Mutating an antibody Fv against a Paramecium ubiquitin-like domain protein

The target is a ubiquitin-like domain-containing protein from Paramecium sonneborni, and the sequence used here may be one domain of it. The binding site centres on a helix that mixes glutamates with hydrophobic residues, together with a neighbouring strand and the loop after the helix.

Target sequence: MNQNITLLISCQEKGKIYNIEIDADSLVEELIAEFTELLNASNQSVSFLYHQRRLEPKQSFRSQGVVKGSQLELILKHHGGYIIFNQNE

Starting antibody Fv: VH: QVQLVESGGGSVQPGRSLRLSCEASGFTISTGSAHWVRQPPGKGLEWVSSIYLVFNLIAYADSVKGRFTISRDNARNSLYLQMNSLRLEDTAFYYCAKSAPYTGGSPYWLYYWGQGTLVTVSS VL: QSVLTQPPSASGTPGQRVTISCSGSSSNIGSMDVYWYQQLPGTAPKLLIYRNNNRPSGVPDRFSGSRSGTSASLAISGLRSEDEADYYCAAKDSSLPGRAVFGTGTKVTVL

Computed backbone of the complex, before any changes:
Amino acid sequence: MNQNITLLISCQEKGKIYNIEIDADSLVEELIAEFTELLNASNQSVSFLYHQRRLEPKQSFRSQGVVKGSQLELILKHHGGYIIFNQNE
Amino acid sequence: QVQLVESGGGSVQPGRSLRLSCEASGFTISTGSAHWVRQPPGKGLEWVSSIYLVFNLIAYADSVKGRFTISRDNARNSLYLQMNSLRLEDTAFYYCAKSAPYTGGSPYWLYYWGQGTLVTVSS
Amino acid sequence: QSVLTQPPSASGTPGQRVTISCSGSSSNIGSMDVYWYQQLPGTAPKLLIYRNNNRPSGVPDRFSGSRSGTSASLAISGLRSEDEADYYCAAKDSSLPGRAVFGTGTKVTVL
Repeated sequence: MNQNITLLISCQEKGKIYNIEIDADSLVEELIAEFTELLNASNQSVSFLYHQRRLEPKQSFRSQGVVKGSQLELILKHHGGYIIFNQNE
Repeated sequence: QVQLVESGGGSVQPGRSLRLSCEASGFTISTGSAHWVRQPPGKGLEWVSSIYLVFNLIAYADSVKGRFTISRDNARNSLYLQMNSLRLEDTAFYYCAKSAPYTGGSPYWLYYWGQGTLVTVSS
Repeated sequence: QSVLTQPPSASGTPGQRVTISCSGSSSNIGSMDVYWYQQLPGTAPKLLIYRNNNRPSGVPDRFSGSRSGTSASLAISGLRSEDEADYYCAAKDSSLPGRAVFGTGTKVTVL
């Protein structure tokens, strides 16, 4: 079995930090989909920043250098407008 | 062809334990969310517990927190509910339910349902 | 634990329109999508309406849903005898991640 890694997901818009476990070989789009379900974000798009770079949805966490204990920033983009987010993380 | 089948129900005395199983066929439980929902005979639906399968977030109803444990086994394509310290008010049909896969469009919450298994707690 | 409030019963004659209310709070219906379930006698619930007003494939267009403020409504137009069932609203609750809540249920009778 692949070993899960823990990640910290910070969401400035919600003022929350999520501590999650995920298979590092999972595609980023899988996390996007489950956060969309969790946050009721069907009218929004979810994306993640790592080291100030947007993670590619169709690539794994491992292939993009995400390791155990990494911190990702969750970005919500509202349809019909844009959320201003902090890029100095 | 998609099917959820619950098992493990039965009659027990208060304070005892039961473990419910829910086996999926026709799809793999690997993404989305899976749930236990109960219904006392002749009464309404009550949410019991959920697990978000990709990142392992788990939630419980206040009435079962500390007594019930949701878990899954990907190799067996199964969801479980360990029910400890059972009480009279836990008597109900227990359904497992599953969200639809993300690959087919908009996700559906609590889309697939089993037919339920009866748990009776009586002295 | 919170619960969504529904009338205990509703009735109509064939062809009539029946509506079912579902009342919640800011942490559930006020901020989260509403789902509706039909439960025919002796069967498991079946998803009827998702994300407030959408129908899954196979659900007739005489079923419709709406949400406004902290309340939601299910409408059944062209009522048929096969619509005699229990109906539940449900929503996620934003008070804790992953928390959910069901309505108290409404028995629809076709006269």

All the structures and outcomes described here are computed predictions, and none has been checked by experiment. Antibody residues carry H: for the heavy chain or L: for the light chain, while target residues have no prefix. Numbering runs sequentially along each chain and follows no antibody scheme.

In the starting model, the backbones of H:Gly32, H:Leu53 and H:Val54 hydrogen-bond to Glu34 on the helix. H:Phe55 lies among Ile20, Leu31, Glu34, Phe35 and Leu38, and its backbone pairs with that of Glu21 on the strand. Glu37 meets H:Ser33, H:Tyr52, H:Tyr102 and L:Lys92, and the light chain also covers Asn40 and Ser42 in the loop. This Fv is the first baseline, meaning the best design so far, from which each new design is made and against which it is judged.

The first design combines H:F55Y and H:Y102P. In a word, the prediction is worse, and by a wide margin. The model cannot place this variant reliably, so explanations must be inferred from the old contacts. Tyrosine brings a hydroxyl into the largely hydrophobic surroundings of H:Phe55, while proline removes the ring lying against Ala33 and Glu37 and constrains CDR-H3. Either could be responsible.

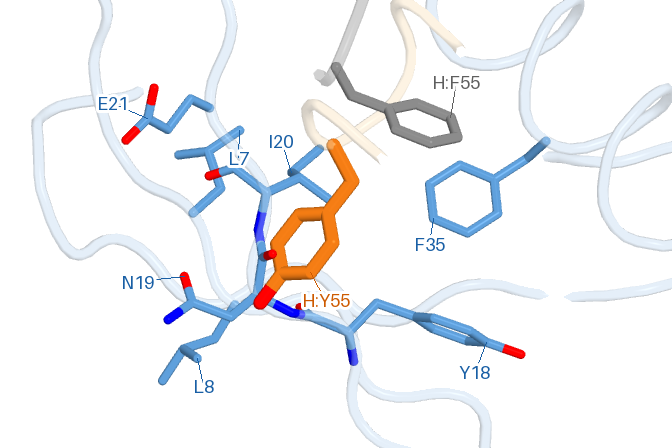
H:F55Y laid onto the baseline pose near Ile20, Glu21 and Phe35, with the old side chain gray, the new one orange and target residues blue. Only one of the repeated predictions is pictured each time, with dashes for its possible hydrogen bonds; the text goes by what most predictions agree on, which may be fewer bonds.

Carrying L:D33P, the modelled complex appears less stable than the baseline. L:Asp33 in CDR-L1 rests against Asn40, and no dependable pose emerges once it is replaced. Proline may cost that polar contact or bend the loop away from the target.

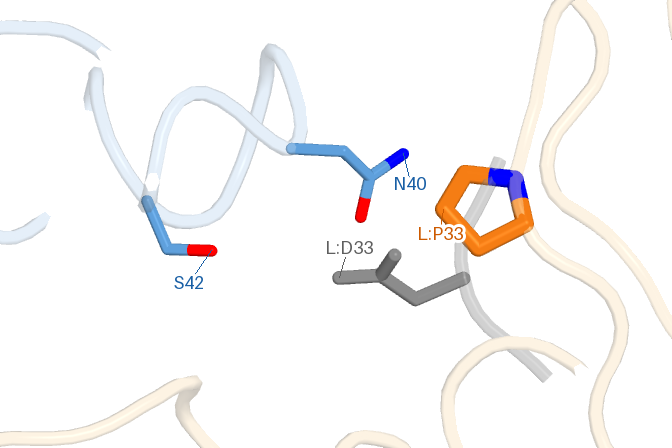
L:D33P beside target Asn40 and Ser42.

With L:S31A and L:M32Q, the predicted grip on the target neither tightens nor loosens. Alanine gives up the faint contact of L:Ser31 with Asn40, and glutamine only grazes Leu39 and Asn40 where L:Met32 sits against Asn40. Neither original side chain seems essential, and the baseline stays.

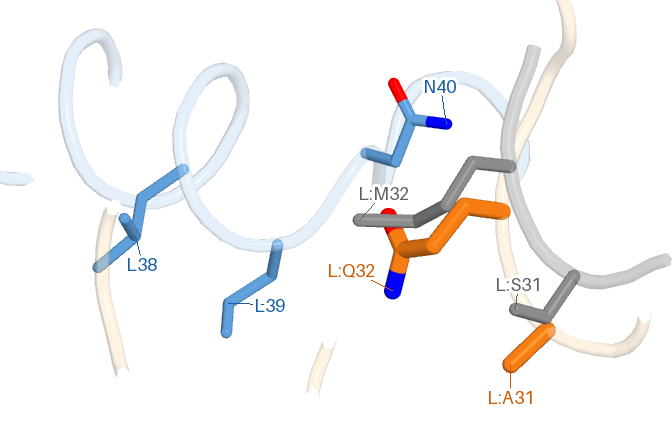
L:S31A and L:M32Q near target Leu38, Leu39 and Asn40.

For H:L53P, the computed verdict is an impaired binder. H:Leu53 in CDR-H2 bonds to Glu34 through its backbone, and the variant has no trustworthy pose. Proline lacks the amide hydrogen that a backbone donates to a carboxylate, which is a likely reason. Even a backbone contact can restrict the choice of residue.

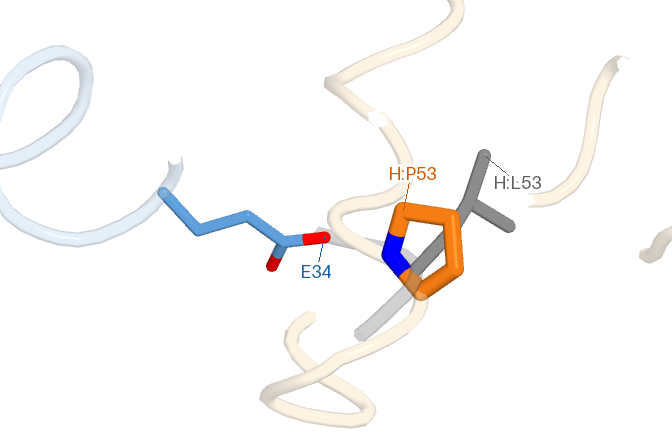
H:L53P next to target Glu34.

The H:V54T variant looks, in the model, like neither a better nor a worse binder than the baseline. Threonine has much the same shape as valine and keeps both the packing against Glu30 and Glu34 and the backbone bond to Glu34. It loses Ile22 but adds a side-chain hydrogen bond to Glu34. The exchange appears to be even, and valine is retained.

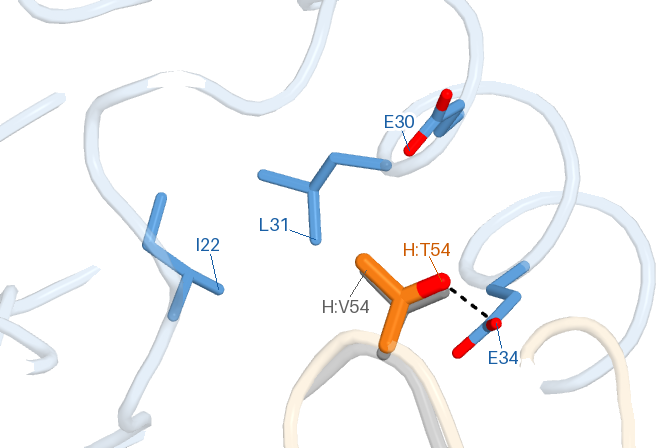
H:V54T among target Ile22, Glu30, Leu31 and Glu34.

Summed up briefly, the prediction for H:S33D is far worse. H:Ser33 in CDR-H1 hydrogen-bonds to Glu37, whereas the aspartate variant finds no convincing placement. The probable cause is that a hydroxyl able to donate a bond becomes a negative charge facing an acidic helix.

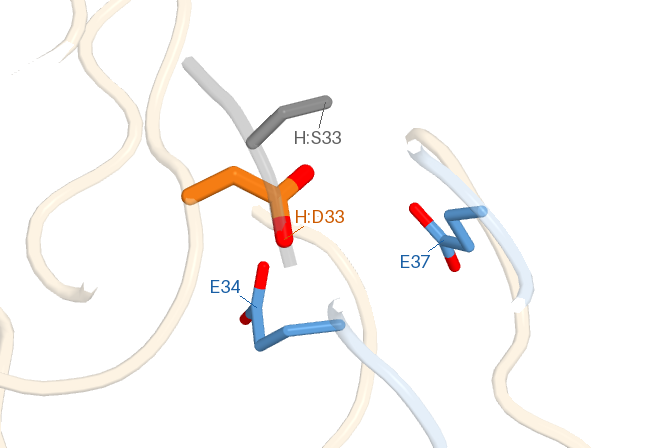
H:S33D with target Glu34 and Glu37.

With H:V54Q and L:P97R, the computed complex appears much less stable than the baseline. H:Val54 fits against Ile22, Glu30 and Glu34, and L:Pro97 in CDR-L3 just brushes Leu38. The new pose is too uncertain to read. Glutamine may be too long for a space that accepts valine or threonine, or arginine may unsettle CDR-L3, but the pair cannot be separated.

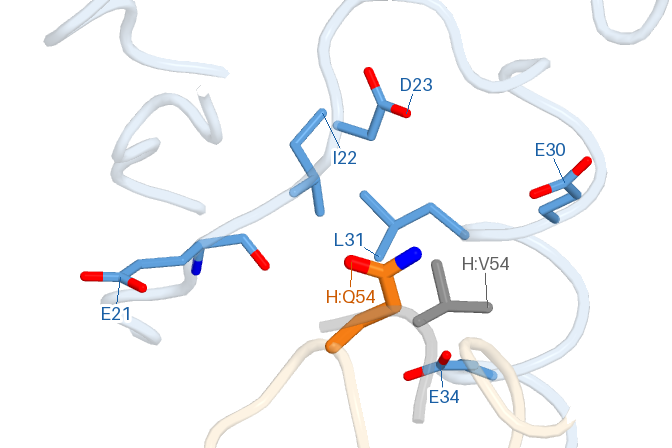
H:V54Q near target Ile22, Glu30, Leu31 and Glu34.

The expected grip of the variant with H:V54M and L:D33Q loosens. Both mutations lengthen a side chain already in contact, one against Ile22 and the helix, the other against Asn40. Crowding is plausible, although without a reliable pose it cannot be assigned to either site.

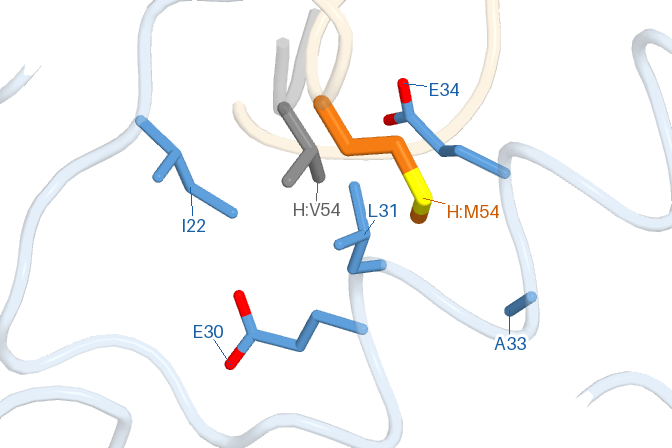
H:V54M laid onto the baseline pose, with target Ile22, Glu30 and Glu34.

Next come H:S33P and L:S31T, and the predicted verdict is weaker binding. The model settles on no clear arrangement. Proline removes the hydroxyl that bonds to Glu37, while threonine alters only a marginal contact with Asn40. That makes the heavy-chain mutation the likelier cause, though it is not tested alone.

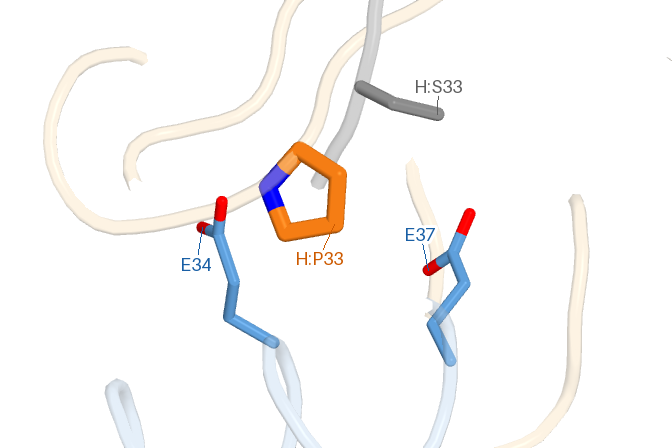
H:S33P beside target Glu34 and Glu37.

The variant with H:Y52T and H:Y102K is predicted to be a far worse binder than the baseline. H:Tyr52 covers Glu37 and Leu38, H:Tyr102 covers Ala33 and Glu37, and no credible pose survives their joint replacement. Lysine might seem a natural partner for glutamate, but any attraction apparently fails to make up for the lost aromatic surface.

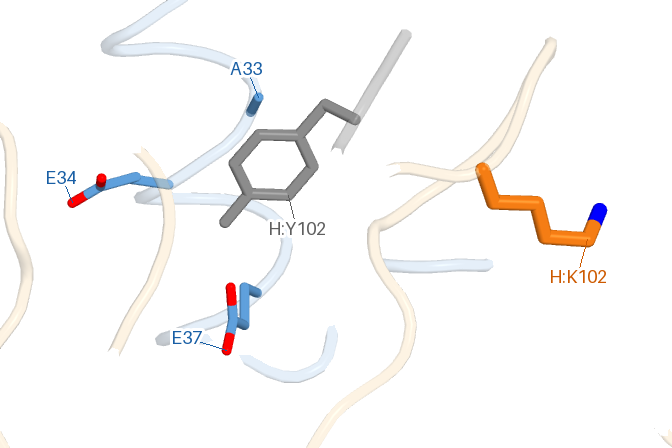
H:Y102K laid onto the baseline pose near target Ala33, Glu34 and Glu37.

If one word has to sum up the prediction for L:M32F with L:K92Q, it is better. Phenylalanine lies against Asn40 as methionine does, and glutamine preserves the hydrogen bond that lysine makes to the Glu37 backbone. The pose shifts, however, so that H:Phe55 gains a backbone bond to Glu34 and H:Trp109 comes against Glu37. The benefit may come from this reseating of the heavy chain, and neither mutation can claim it alone. Both are carried forward in the new baseline.

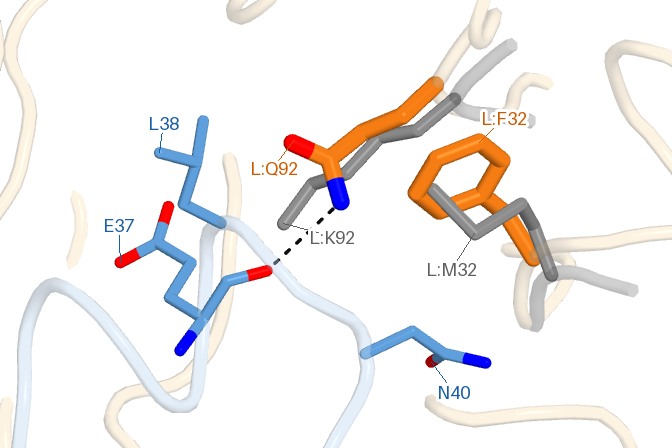
L:M32F and L:K92Q with target Glu37, Leu38 and Asn40.

Carrying L:R51N and L:G98W, the modelled complex appears less stable than this new baseline. Asparagine skims Asn40 and Ser42 where arginine skims Ser42, and tryptophan turns a glancing contact with Leu38 into real packing. Elsewhere, H:Ser99 bonds to Glu37, L:Asp33 bonds to Asn40 and H:Pro107 meets Thr36, but H:Leu57 leaves Leu38 and H:Trp109 leaves Glu37. These mixed changes do not clearly explain the decline, and they show that added contacts are no guarantee of a gain.

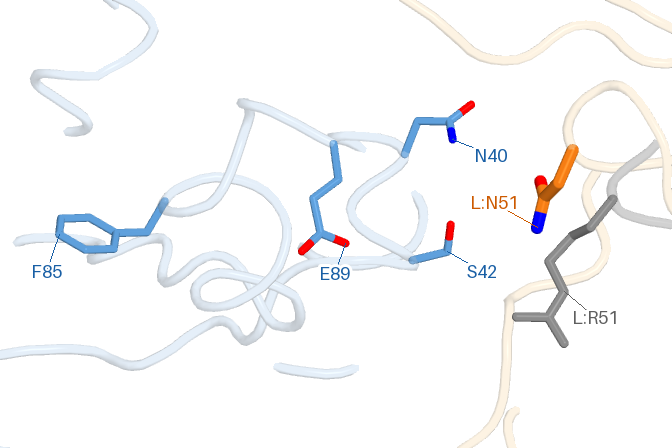
L:R51N near target Asn40, Ser42, Phe85 and Glu89.

With H:Y102D and H:S106Q in CDR-H3, the computed grip is about unchanged. H:Tyr102 has no persistent target contact in the current baseline, nor does aspartate, which may be why this replacement is tolerated. Glutamine reaches Ser42, whereas H:Ser106 meets Thr36. The pose moves, and Glu37 gains a bond from H:Ser99 while losing H:Trp109. Neither mutation is kept.

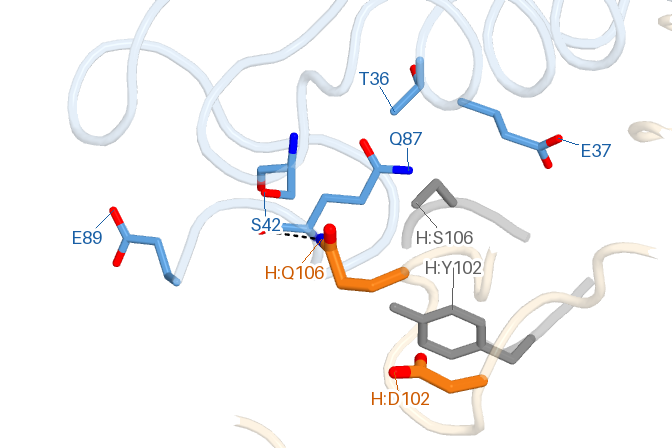
H:Y102D and H:S106Q with target Thr36, Glu37 and Ser42.

For H:G32V with H:N56D, the model's verdict is a severely impaired binder. In the baseline, the H:Gly32 backbone bonds to Glu34 and H:Asn56 bonds to the backbone of Glu21. The variant cannot be positioned with confidence. Valine may distort a turn that suits glycine, while aspartate loses the amide donor of asparagine and brings negative charge near Glu21. Either or both could matter.

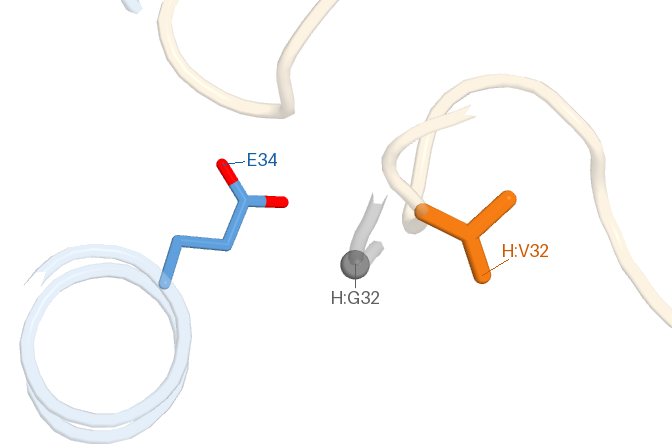
H:G32V laid onto the baseline pose beside target Glu34.

The H:F55M variant looks like a far better binder than the baseline in the prediction. Methionine touches the same residues as phenylalanine, namely Ile20, Leu31, Glu34, Phe35 and Leu38, and retains the backbone bonds to Glu21 and Glu34. H:Leu57 even loses its contact with Leu38, so the contacts alone do not explain the gain. A flexible hydrophobic chain may fit between strand and helix with less strain than a rigid ring. This mutation is made alone, earns the credit and joins the baseline.

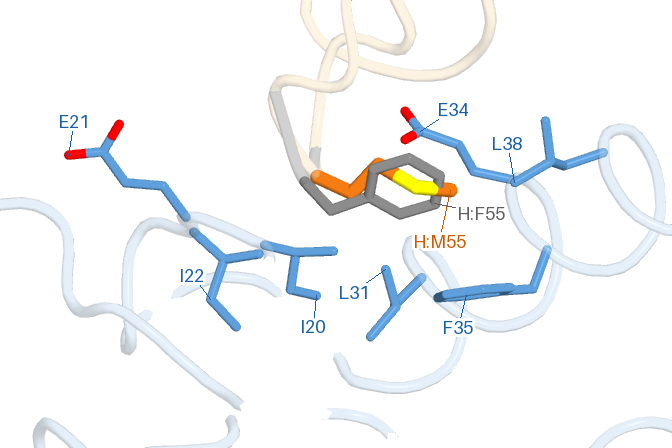
H:F55M among target Ile20, Leu31, Glu34, Phe35 and Leu38.

The word for the predicted effect of L:S95K is neutral. Neither serine nor lysine at this CDR-L3 position stays in contact with the target. Nearby, L:Gln92 switches its hydrogen bond from the backbone of Glu37 to that of Leu38, with no evident benefit, and serine remains.

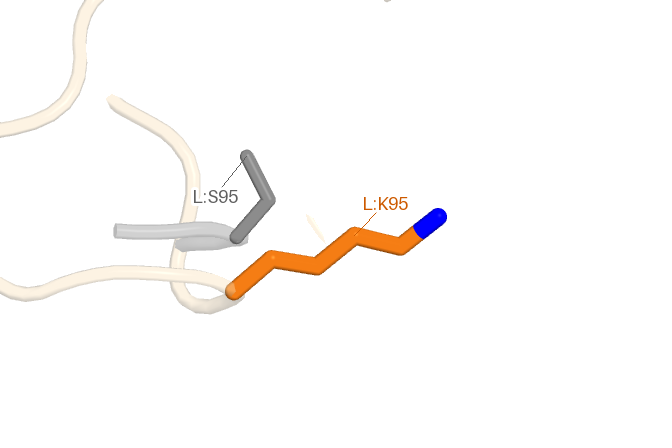
L:S95K, with no target residue close enough to be drawn.

Carrying L:L96D, the modelled complex appears as stable as the baseline. Neither leucine nor aspartate makes a lasting contact, so the added charge is probably too far from the acidic helix to matter. The mutation is not adopted.

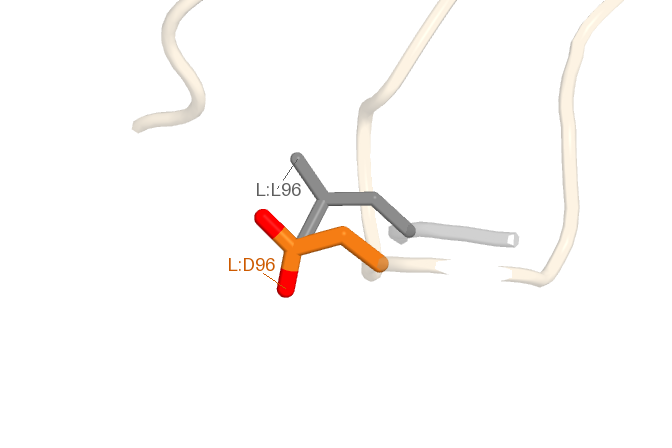
L:L96D, with no target residue near enough to show.

The best design overall carries H:F55M, L:M32F and L:K92Q. It is predicted to bind far better than the starting Fv, and its interface is modelled with confidence.

Final antibody Fv: VH: QVQLVESGGGSVQPGRSLRLSCEASGFTISTGSAHWVRQPPGKGLEWVSSIYLVMNLIAYADSVKGRFTISRDNARNSLYLQMNSLRLEDTAFYYCAKSAPYTGGSPYWLYYWGQGTLVTVSS VL: QSVLTQPPSASGTPGQRVTISCSGSSSNIGSFDVYWYQQLPGTAPKLLIYRNNNRPSGVPDRFSGSRSGTSASLAISGLRSEDEADYYCAAQDSSLPGRAVFGTGTKVTVL

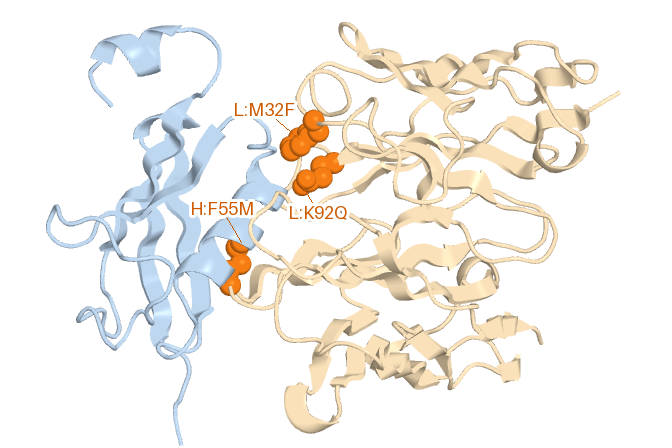
The whole final complex, with the target pale blue, the binder pale orange and the side chains that differ from the start as orange spheres.

The predictions favor a binder that places a hydrophobic side chain between the target's strand and helix. At H:55, methionine does much better than phenylalanine, while tyrosine appears only in an unfavorable pair. Beside it, H:54 suits a compact branched residue, valine or threonine, and both paired designs with longer chains there fare worse. The favored models surround Glu34 with backbone hydrogen bonds from H:Gly32 and from H:Leu53 through H:Met55, and hold the Glu21 backbone with H:Met55 and H:Asn56. At Glu37, they supply a small neutral donor, H:Ser33, and aromatic packing from H:Tyr52 and H:Trp109.

On the light chain, the predictions favor L:Phe32 against Asn40 together with L:Gln92 bonded to the Glu37 backbone, and the final model has L:Asp33 bonded to Asn40 and Ser42. They argue against negative charge at H:33 and proline at H:53 or L:33. Less directly, since the evidence comes from paired mutations, they discourage proline at H:33, bulk at H:32, an acid at H:56 and loss of the ring at H:52. Positions that lie off the target, such as L:95 and L:96, accept a charge but offer no predicted gain from it.